Engineer: The target is a plasmid stabilization protein from Hyphomicrobiales: MRVFVTDAAWDDMLDIVRTVARDNPQRADTFLDELYDACRDIGRFPLASPPLPDRPAAGIRRKVHGNYLIFYRLQAGTVEILRLVHGARDYERLLFPEG

The starting minibinder is: MDVKKVFSEASNIAEKLSGSKRPSDSKEGKEFKKKYGLSDEEFYKLWPVPLFFVFVKDREIKKSSSFSIDSWLLKELEKEIEKIEKERQ

Co-folded model of the target and the binder:
Amino acid sequence: MRVFVTDAAWDDMLDIVRTVARDNPQRADTFLDELYDACRDIGRFPLASPPLPDRPAAGIRRKVHGNYLIFYRLQAGTVEILRLVHGARDYERLLFPEG
Amino acid sequence: MDVKKVFSEASNIAEKLSGSKRPSDSKEGKEFKKKYGLSDEEFYKLWPVPLFFVFVKDREIKKSSSFSIDSWLLKELEKEIEKIEKERQ
């Protein structure tokens, strides 16, 4: 299934890479590849993760990649990558700002 | 600093130095820092943007009809340059 990275997800990836580059500049290059490949890989088995249990009607699914969560949904035969968030963060407000 | 000129030059350096352990310590990185009066720290604040641009270009990532990755990255670089210039005042 084709994978589309949203504007918000691109912003998330840049912020993550900036954080990694601060501590390990060489790792930033390889980690960017890993994050993007993880997003693309969702298209192989897009139904492997169930919708989020707290808000199933939203249709948002979550894939774990290391310490990060990749949030996505299926739209018109496309995997839309919505957000990439560090797993220790409270992502509820990023995904559902109005509650 | 001229944002478009910095972006073009830094992107060319990132393309040449793909996979480098320490791009700031390279000949090209040192010349770039000297040209714009940048510290190592300032170089690495700017570096993720040209790195990201080369990545997107190398993978031929397509933009949406309402989103230009090039314009987005140029704006992100401008933000970092503004922070650096503000800190120098």

Analyst: Every structure and binding effect here is computed, not measured.

Engineer: Binder Arg59 pairs with target Asp33, Ile69 touches target Trp10, and Glu76 contacts target Leu14 and Arg18, near Asp11. Is p.Arg59Ser with p.Ile69Phe and p.Glu76Gly a gain, a loss or neutral?

Analyst: A large predicted loss, with no reliable pose. Removing two salt bridges may be responsible. The starting design remains the template.

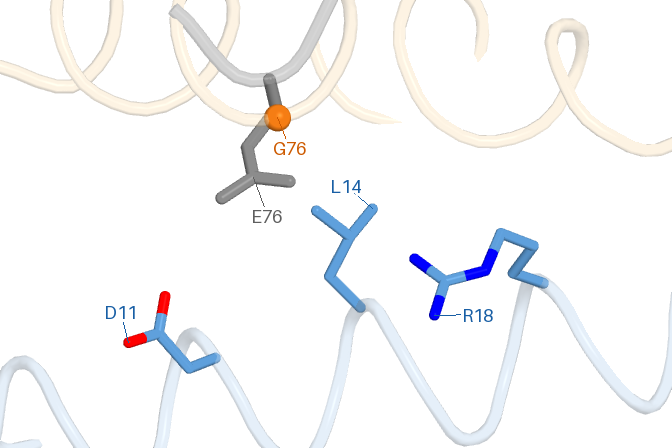
Binder p.Glu76Gly beside target Asp11, Leu14 and Arg18, with the old side chain gray, the new orange and target residues blue. Throughout, dashed lines are the polar contacts of just the one model drawn; the discussion ignores those that don't recur across predictions.

Engineer: Binder Phe55 lies against target Leu32, Asp33 and Tyr36, and Ile61 against target Trp10 and Tyr36. Which way do p.Phe55His and p.Ile61Gly shift affinity?

Analyst: Downward, in the prediction. His55 hydrogen-bonds to target Asp33 and Val56 reaches target Trp10, but neither changed position holds target Tyr36. Lost hydrophobic cover is a plausible cost.

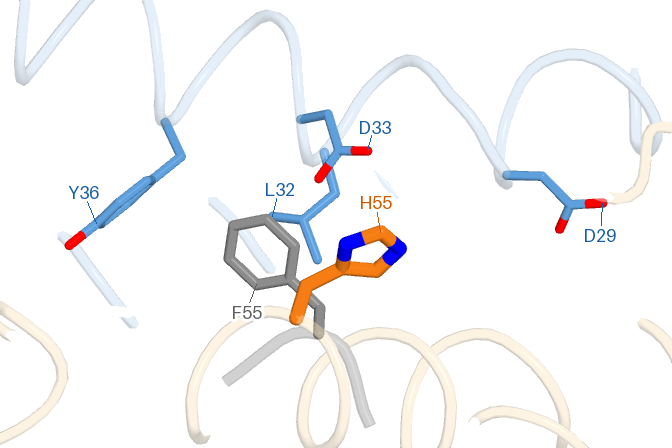
Binder p.Phe55His with target Asp29, Leu32, Asp33 and Tyr36.

Engineer: Binder Ser20 grazes target Gln26. What's the verdict on p.Ser20Leu, with p.Phe55Arg and p.Glu76Lys at those same contacts?

Analyst: Very unfavourable, as modelled, and the placement is uncertain. Lys76 may repel target Arg18, which the glutamate attracted.

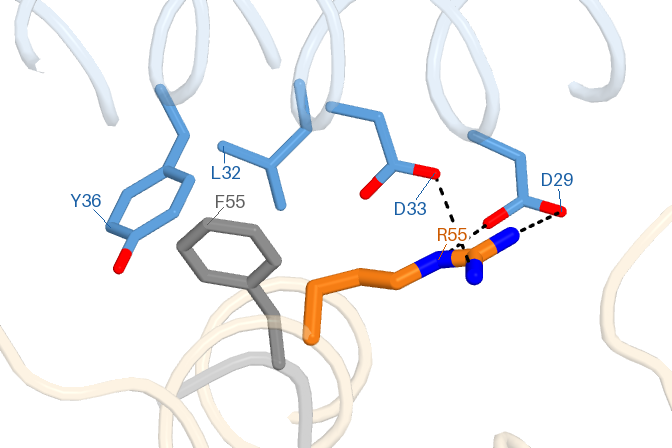
Binder p.Phe55Arg with target Asp29, Leu32, Asp33 and Tyr36.

Engineer: Binder Lys62 has no stable contact. Would p.Lys62Ala, alongside p.Phe55Leu and p.Glu76Ile, make binding worse or better?

Analyst: Predicted worse, without a dependable pose. Leucine and isoleucine are hydrophobic, but neither can pair with the target's nearby charges.

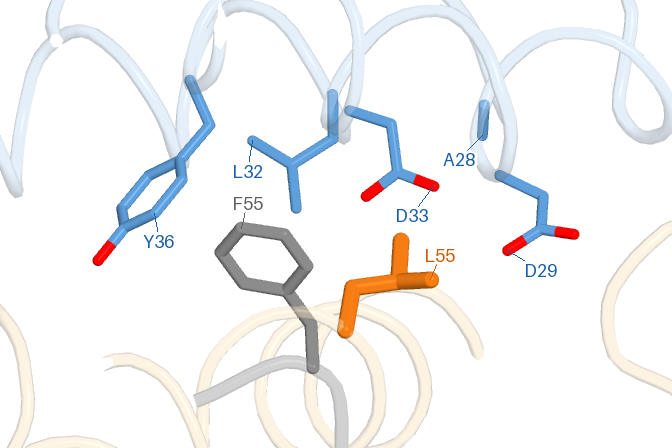
Binder p.Phe55Leu with target Ala28, Asp29, Leu32, Asp33 and Tyr36.

Engineer: Binder Phe52 rests on target Trp10, Met13, Leu14 and Leu32, and Phe67 on target Asp7 and Trp10. What do p.Phe52Gln, p.Lys62Tyr and p.Phe67Arg do?

Analyst: They greatly weaken predicted binding, and no convincing complex emerges. Polar replacements probably suit this oily patch poorly.

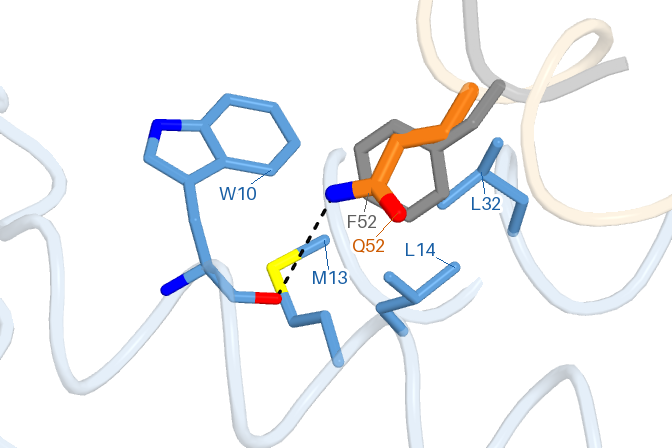
Binder p.Phe52Gln with target Trp10, Met13, Leu14 and Leu32.

Engineer: Binder Tyr44 touches target Pro25. How would you label p.Tyr44His, combined with p.Phe52Met and p.Phe55Thr?

Analyst: A large computed loss, with the pose unresolved. Three packing residues on one helix change together, so the blame can't be divided.

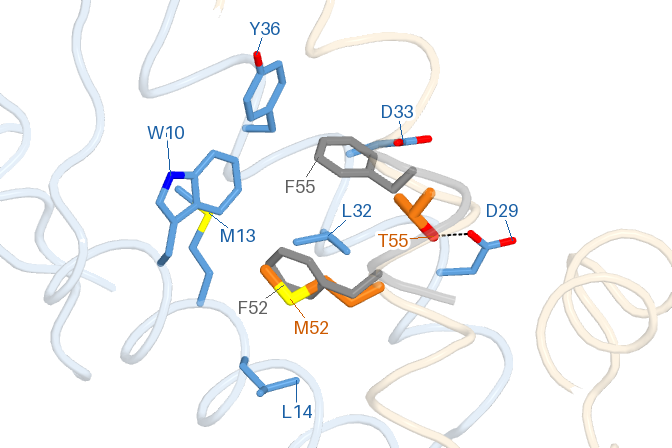
Binder p.Phe52Met and p.Phe55Thr with target Trp10, Met13, Leu14, Asp29, Leu32, Asp33 and Tyr36.

Engineer: Back at the binder's contacts around target Trp10 and Leu14, where do p.Phe52Tyr, p.Phe67Ile and p.Glu76Ala send affinity?

Analyst: Sharply downward in the model, with no trustworthy pose. Tyrosine might bury a hydroxyl among hydrophobic residues, and alanine can't form the salt bridge.

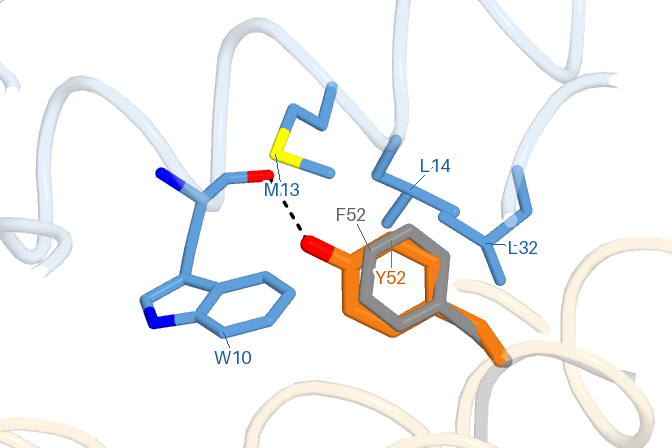
Binder p.Phe52Tyr with target Trp10, Met13, Leu14 and Leu32.

Engineer: Binder Glu41 and Ser66 make no lasting contacts, while Phe55 covers target Leu32, Asp33 and Tyr36. Your verdict on p.Glu41Asp, p.Phe55His and p.Ser66Gly?

Analyst: Favourable: predicted binding improves, and this mutant becomes the template. His55 hydrogen-bonds to target Asp29 and Asp33 while still touching Leu32, so a polar ring seems suited to this acidic edge. Binder Ile61, retained this time, also reaches target Val5. No change is tested alone, though.

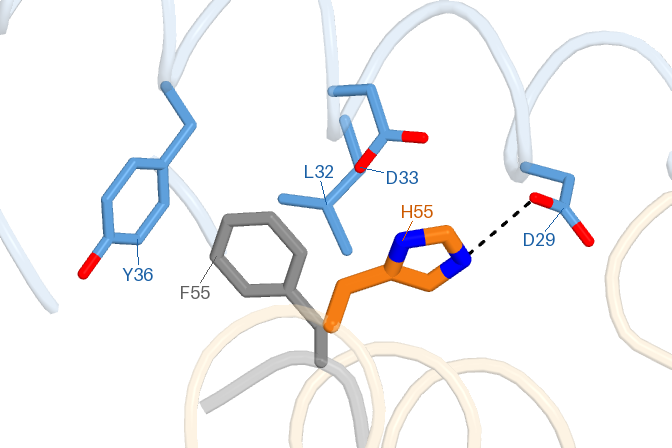
Binder p.Phe55His with target Asp29, Leu32, Asp33 and Tyr36.

Engineer: Binder Val56 and Trp72 both touch target Trp10, and Trp72 also meets target Leu14 and hydrogen-bonds to Asp11. Worse or better with p.Val56Met and p.Trp72Ile?

Analyst: Much worse, by prediction, leaving the docking unclear. Isoleucine lacks tryptophan's broad face and hydrogen-bond donor, and methionine may crowd the site.

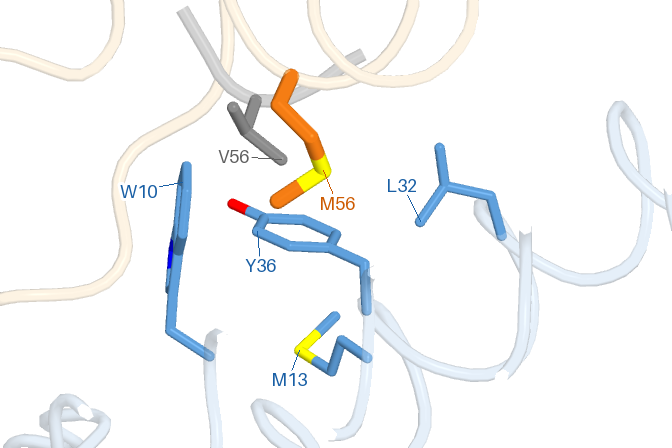
Binder p.Val56Met with target Trp10, Met13, Leu32 and Tyr36.

Engineer: Binder Leu73 brushes target Leu14, and Glu76 and Glu80 both pair with target Arg18. What do p.Leu73Pro, p.Glu76Gly and p.Glu80Met do?

Analyst: Modelled binding weakens greatly, with no credible pose. Both acidic partners disappear, and proline and glycine probably destabilize the binder's helix.

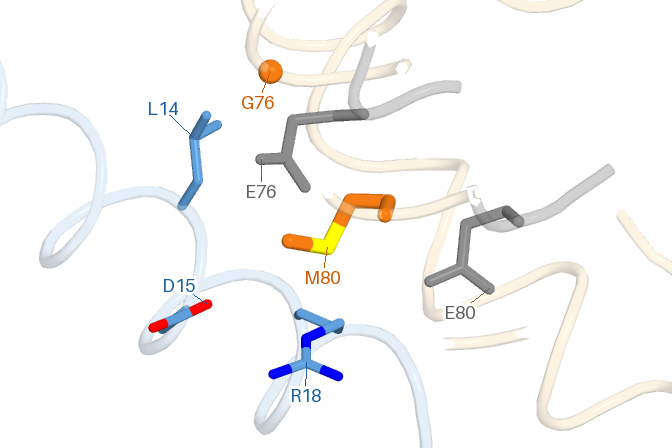
Binder p.Glu76Gly and p.Glu80Met with target Leu14, Asp15 and Arg18.

Engineer: Binder Pro48 touches target Arg18, Lys63 touches target Trp10, and Ser71 has no regular partner. Gain, loss or neutral for p.Pro48Ala, p.Lys63Ser and p.Ser71Lys?

Analyst: A predicted loss. Ala48 adds target Val17 and Ser63 hydrogen-bonds to target Trp10, so the contacts don't explain it.

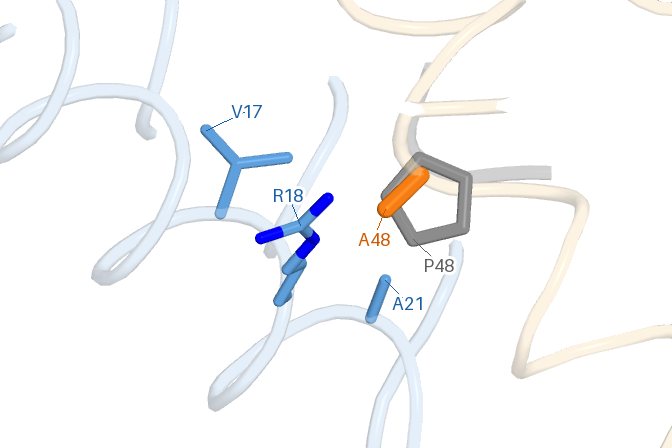
Binder p.Pro48Ala with target Val17, Arg18 and Ala21.

Engineer: Binder Ser18 skims target Asp29, and Lys21 leans on target Gln26. Which direction for p.Ser18Gly and p.Lys21Pro?

Analyst: Affinity is expected to drop. Both contacts persist, so the cause may lie in the loop's altered flexibility.

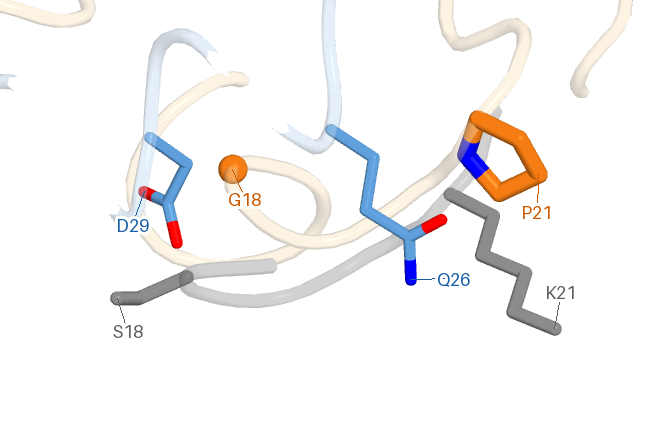
Binder p.Lys21Pro and p.Ser18Gly with target Gln26 and Asp29.

Engineer: Binder Phe52 now also reaches target Val17, Lys63 sits on target Trp10, and Ser64 hydrogen-bonds to target Asp7. The verdict on p.Phe52Trp, p.Lys63Arg and p.Ser64Lys?

Analyst: Strongly unfavourable in the prediction, with no settled pose. Tryptophan may be too bulky, and the serine's hydroxyl is gone.

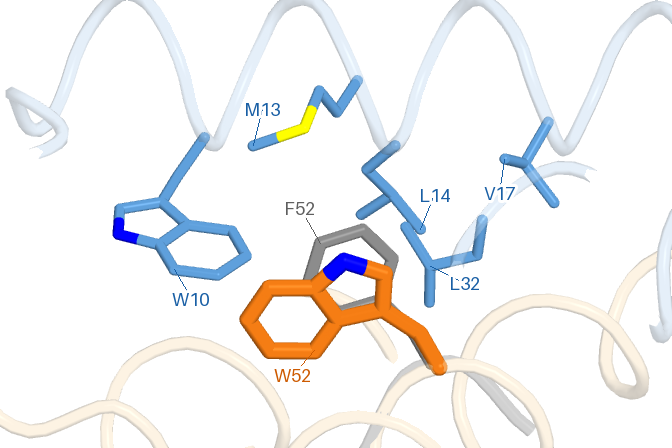
Binder p.Phe52Trp with target Trp10, Met13, Leu14, Val17 and Leu32.

Engineer: Binder Phe67 covers target Asp7 and Trp10, while Ser18 and Leu73 make only glancing contacts. Would p.Ser18Gly, p.Phe67Met and p.Leu73Ile hurt or help?

Analyst: They're predicted to hurt. Met67 and Ile73 lose steady contact, and binder Gly19 loses its hydrogen bond to target Asp29. Position 67 may need its flat aromatic ring.

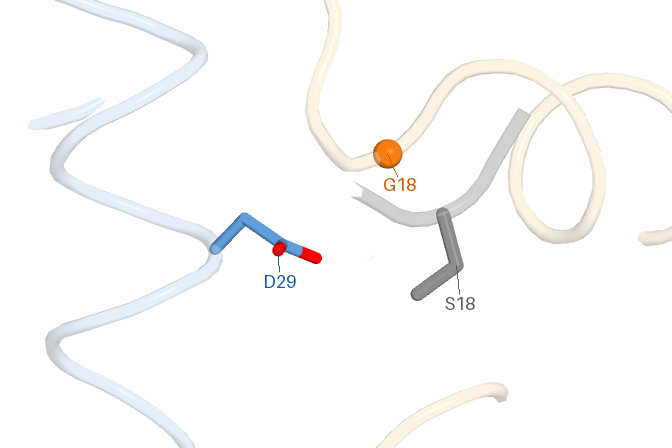
Binder p.Ser18Gly with target Asp29.

Engineer: Binder Leu17 grazes target Asp29, and Lys63 and Ile69 flank target Trp10. What do p.Leu17Phe, p.Lys63Arg and p.Ile69Val do?

Analyst: They weaken computed binding. Phe17 and Val69 hold no contact, and Arg63 only brushes target Phe4, Val5 and Trp10. Looser packing around that tryptophan may explain it.

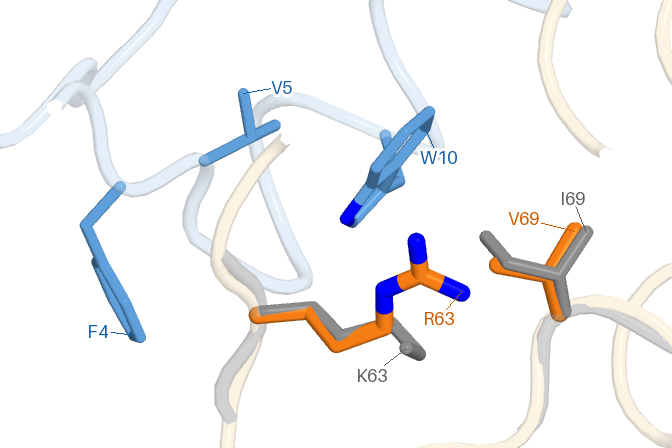
Binder p.Lys63Arg and p.Ile69Val with target Phe4, Val5 and Trp10.

Engineer: Binder Phe52, Lys63 and Ile69 all touch target Trp10. How do you label p.Phe52Leu, p.Lys63Ser and p.Ile69Val?

Analyst: A predicted gain, and the new template. Leu52 gives up target Trp10 and Val17 but keeps Met13, Leu14 and Leu32. Ser63 hydrogen-bonds to target Trp10, and Val69 touches it. Compact leucine may let the helix settle, since binder Pro48 and Leu51 gain contacts. The other two changes also appear in weaker mutants, so context seems to matter.

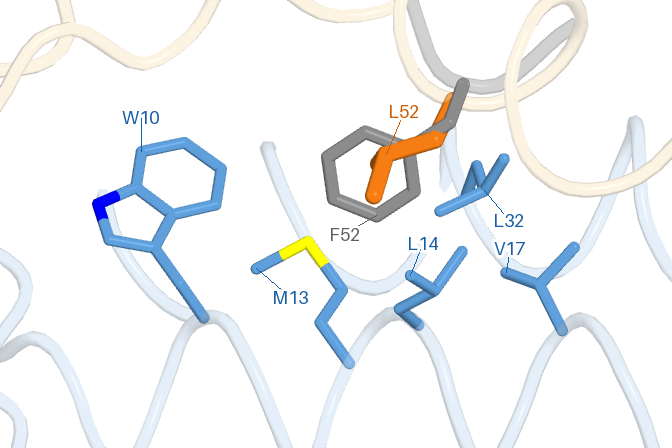
Binder p.Phe52Leu with target Trp10, Met13, Leu14, Val17 and Leu32.

Engineer: Binder Lys21 touches target Gln26. Lys62 now lies near target Arg2, touches Phe4 and bonds backbone-to-backbone with Val5. Where do p.Lys21Pro and p.Lys62Gln move affinity?

Analyst: Downward, as computed. Gln62 removes a like-charge pairing and adds a backbone bond to target Val3, and Pro21 keeps its contact, so the contacts offer no explanation. Proline at 21 is a suspect, having now appeared in two weaker mutants.

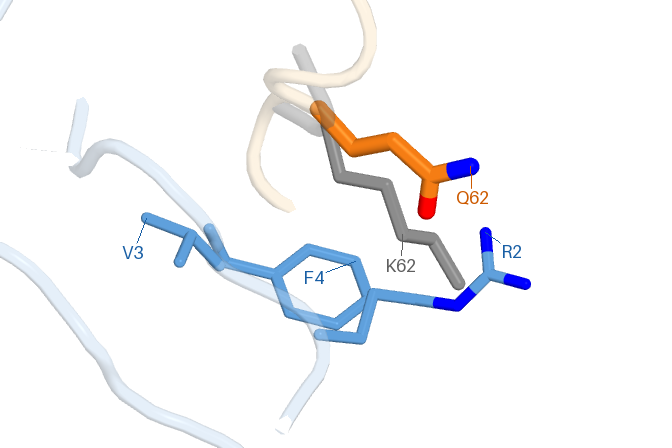
Binder p.Lys62Gln with target Arg2, Val3 and Phe4.

Engineer: Binder Gly19's backbone hydrogen-bonds to target Gln26 and Asp29, and Pro50 has no consistent contact. What's the verdict on p.Gly19Ser and p.Pro50Ala?

Analyst: Favourable in the model, so this becomes the template. Ser19 keeps only the bond to target Gln26, Ala50 still has no partner, and His55 gains packing on target Asp33. Alanine may steady the binder's helix better than proline, but that isn't isolated.

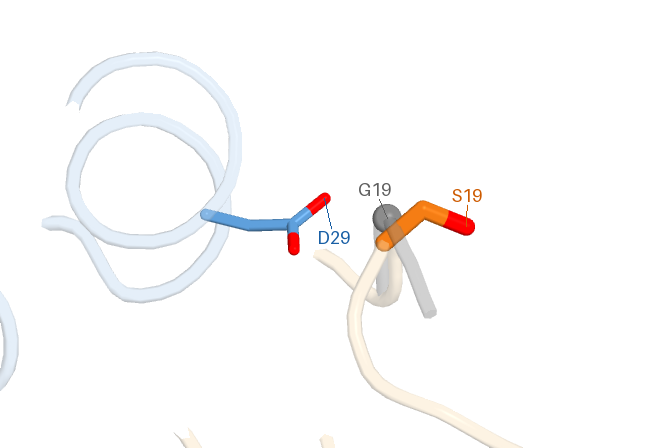
Binder p.Gly19Ser with target Asp29.

Engineer: Binder Ile61 rests on target Trp10 and Tyr36, while Leu17 and Asp70 have no steady contacts. Worse or better with p.Leu17Tyr, p.Ile61Gly and p.Asp70Glu?

Analyst: Predicted far worse. None of the new residues holds the target, and binder Lys62 loses its contacts with target Phe4 and Val5. As with the earlier glycine at 61, a hydrophobic anchor seems to be missing.

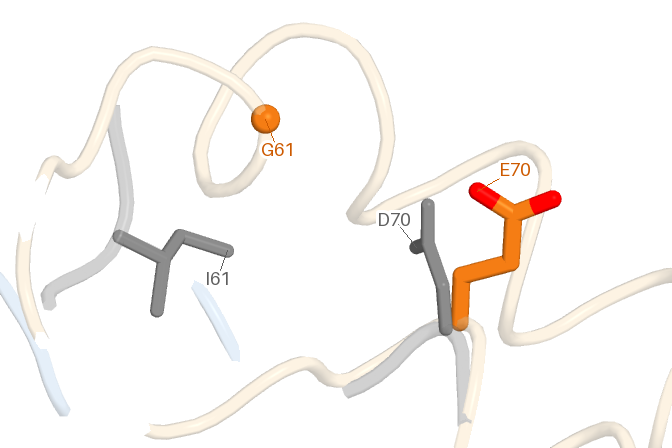
Binder p.Ile61Gly and p.Asp70Glu, with the old binder laid onto the new pose and no target residue close enough to draw.

Engineer: Which design comes out best overall?

Analyst: The one carrying p.Gly19Ser, p.Glu41Asp, p.Pro50Ala, p.Phe52Leu, p.Phe55His, p.Lys63Ser, p.Ser66Gly and p.Ile69Val. It is predicted to bind far better than the start, with a confidently modelled interface in which Asp41 also pairs with target Arg22. Its sequence is: MDVKKVFSEASNIAEKLSSSKRPSDSKEGKEFKKKYGLSDDEFYKLWPVALLFVHVKDREIKSSSGFSVDSWLLKELEKEIEKIEKERQ

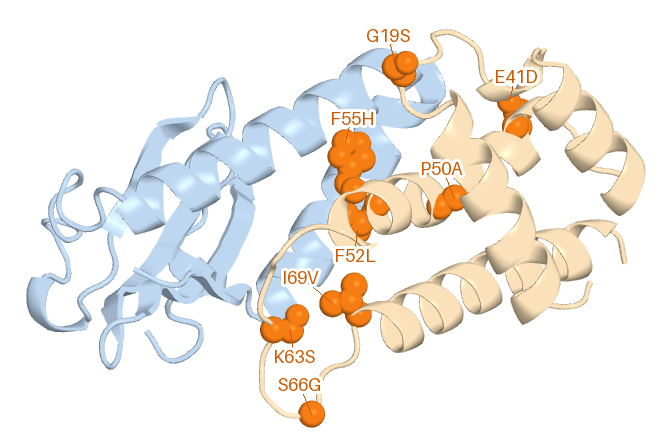
The whole final complex, with the target pale blue, the binder pale orange and side chains that differ from the start as orange spheres.

Engineer: What does this target want from a binder?

Analyst: The predictions favor a closely fitted hydrophobic centre with polar partners around it, though every mutant combines changes, so single-position preferences are inferred. At the centre, binder Leu52 covers target Met13, Leu14 and Leu32. Binder Val56, Ile61, Phe67, Val69 and Trp72 surround target Trp10, with small serines at 63 and 64 hydrogen-bonding to target Trp10 and Asp7.

At the edges, they favor binder His55 for target Asp29 and Asp33, Arg59 for target Asp33, and glutamates at 76 and 80 for target Arg18. They argue against polar or oversized residues at 52, glycine at 61, proline at 21, losing the rings at 67 and 72, and removing the acid at 76.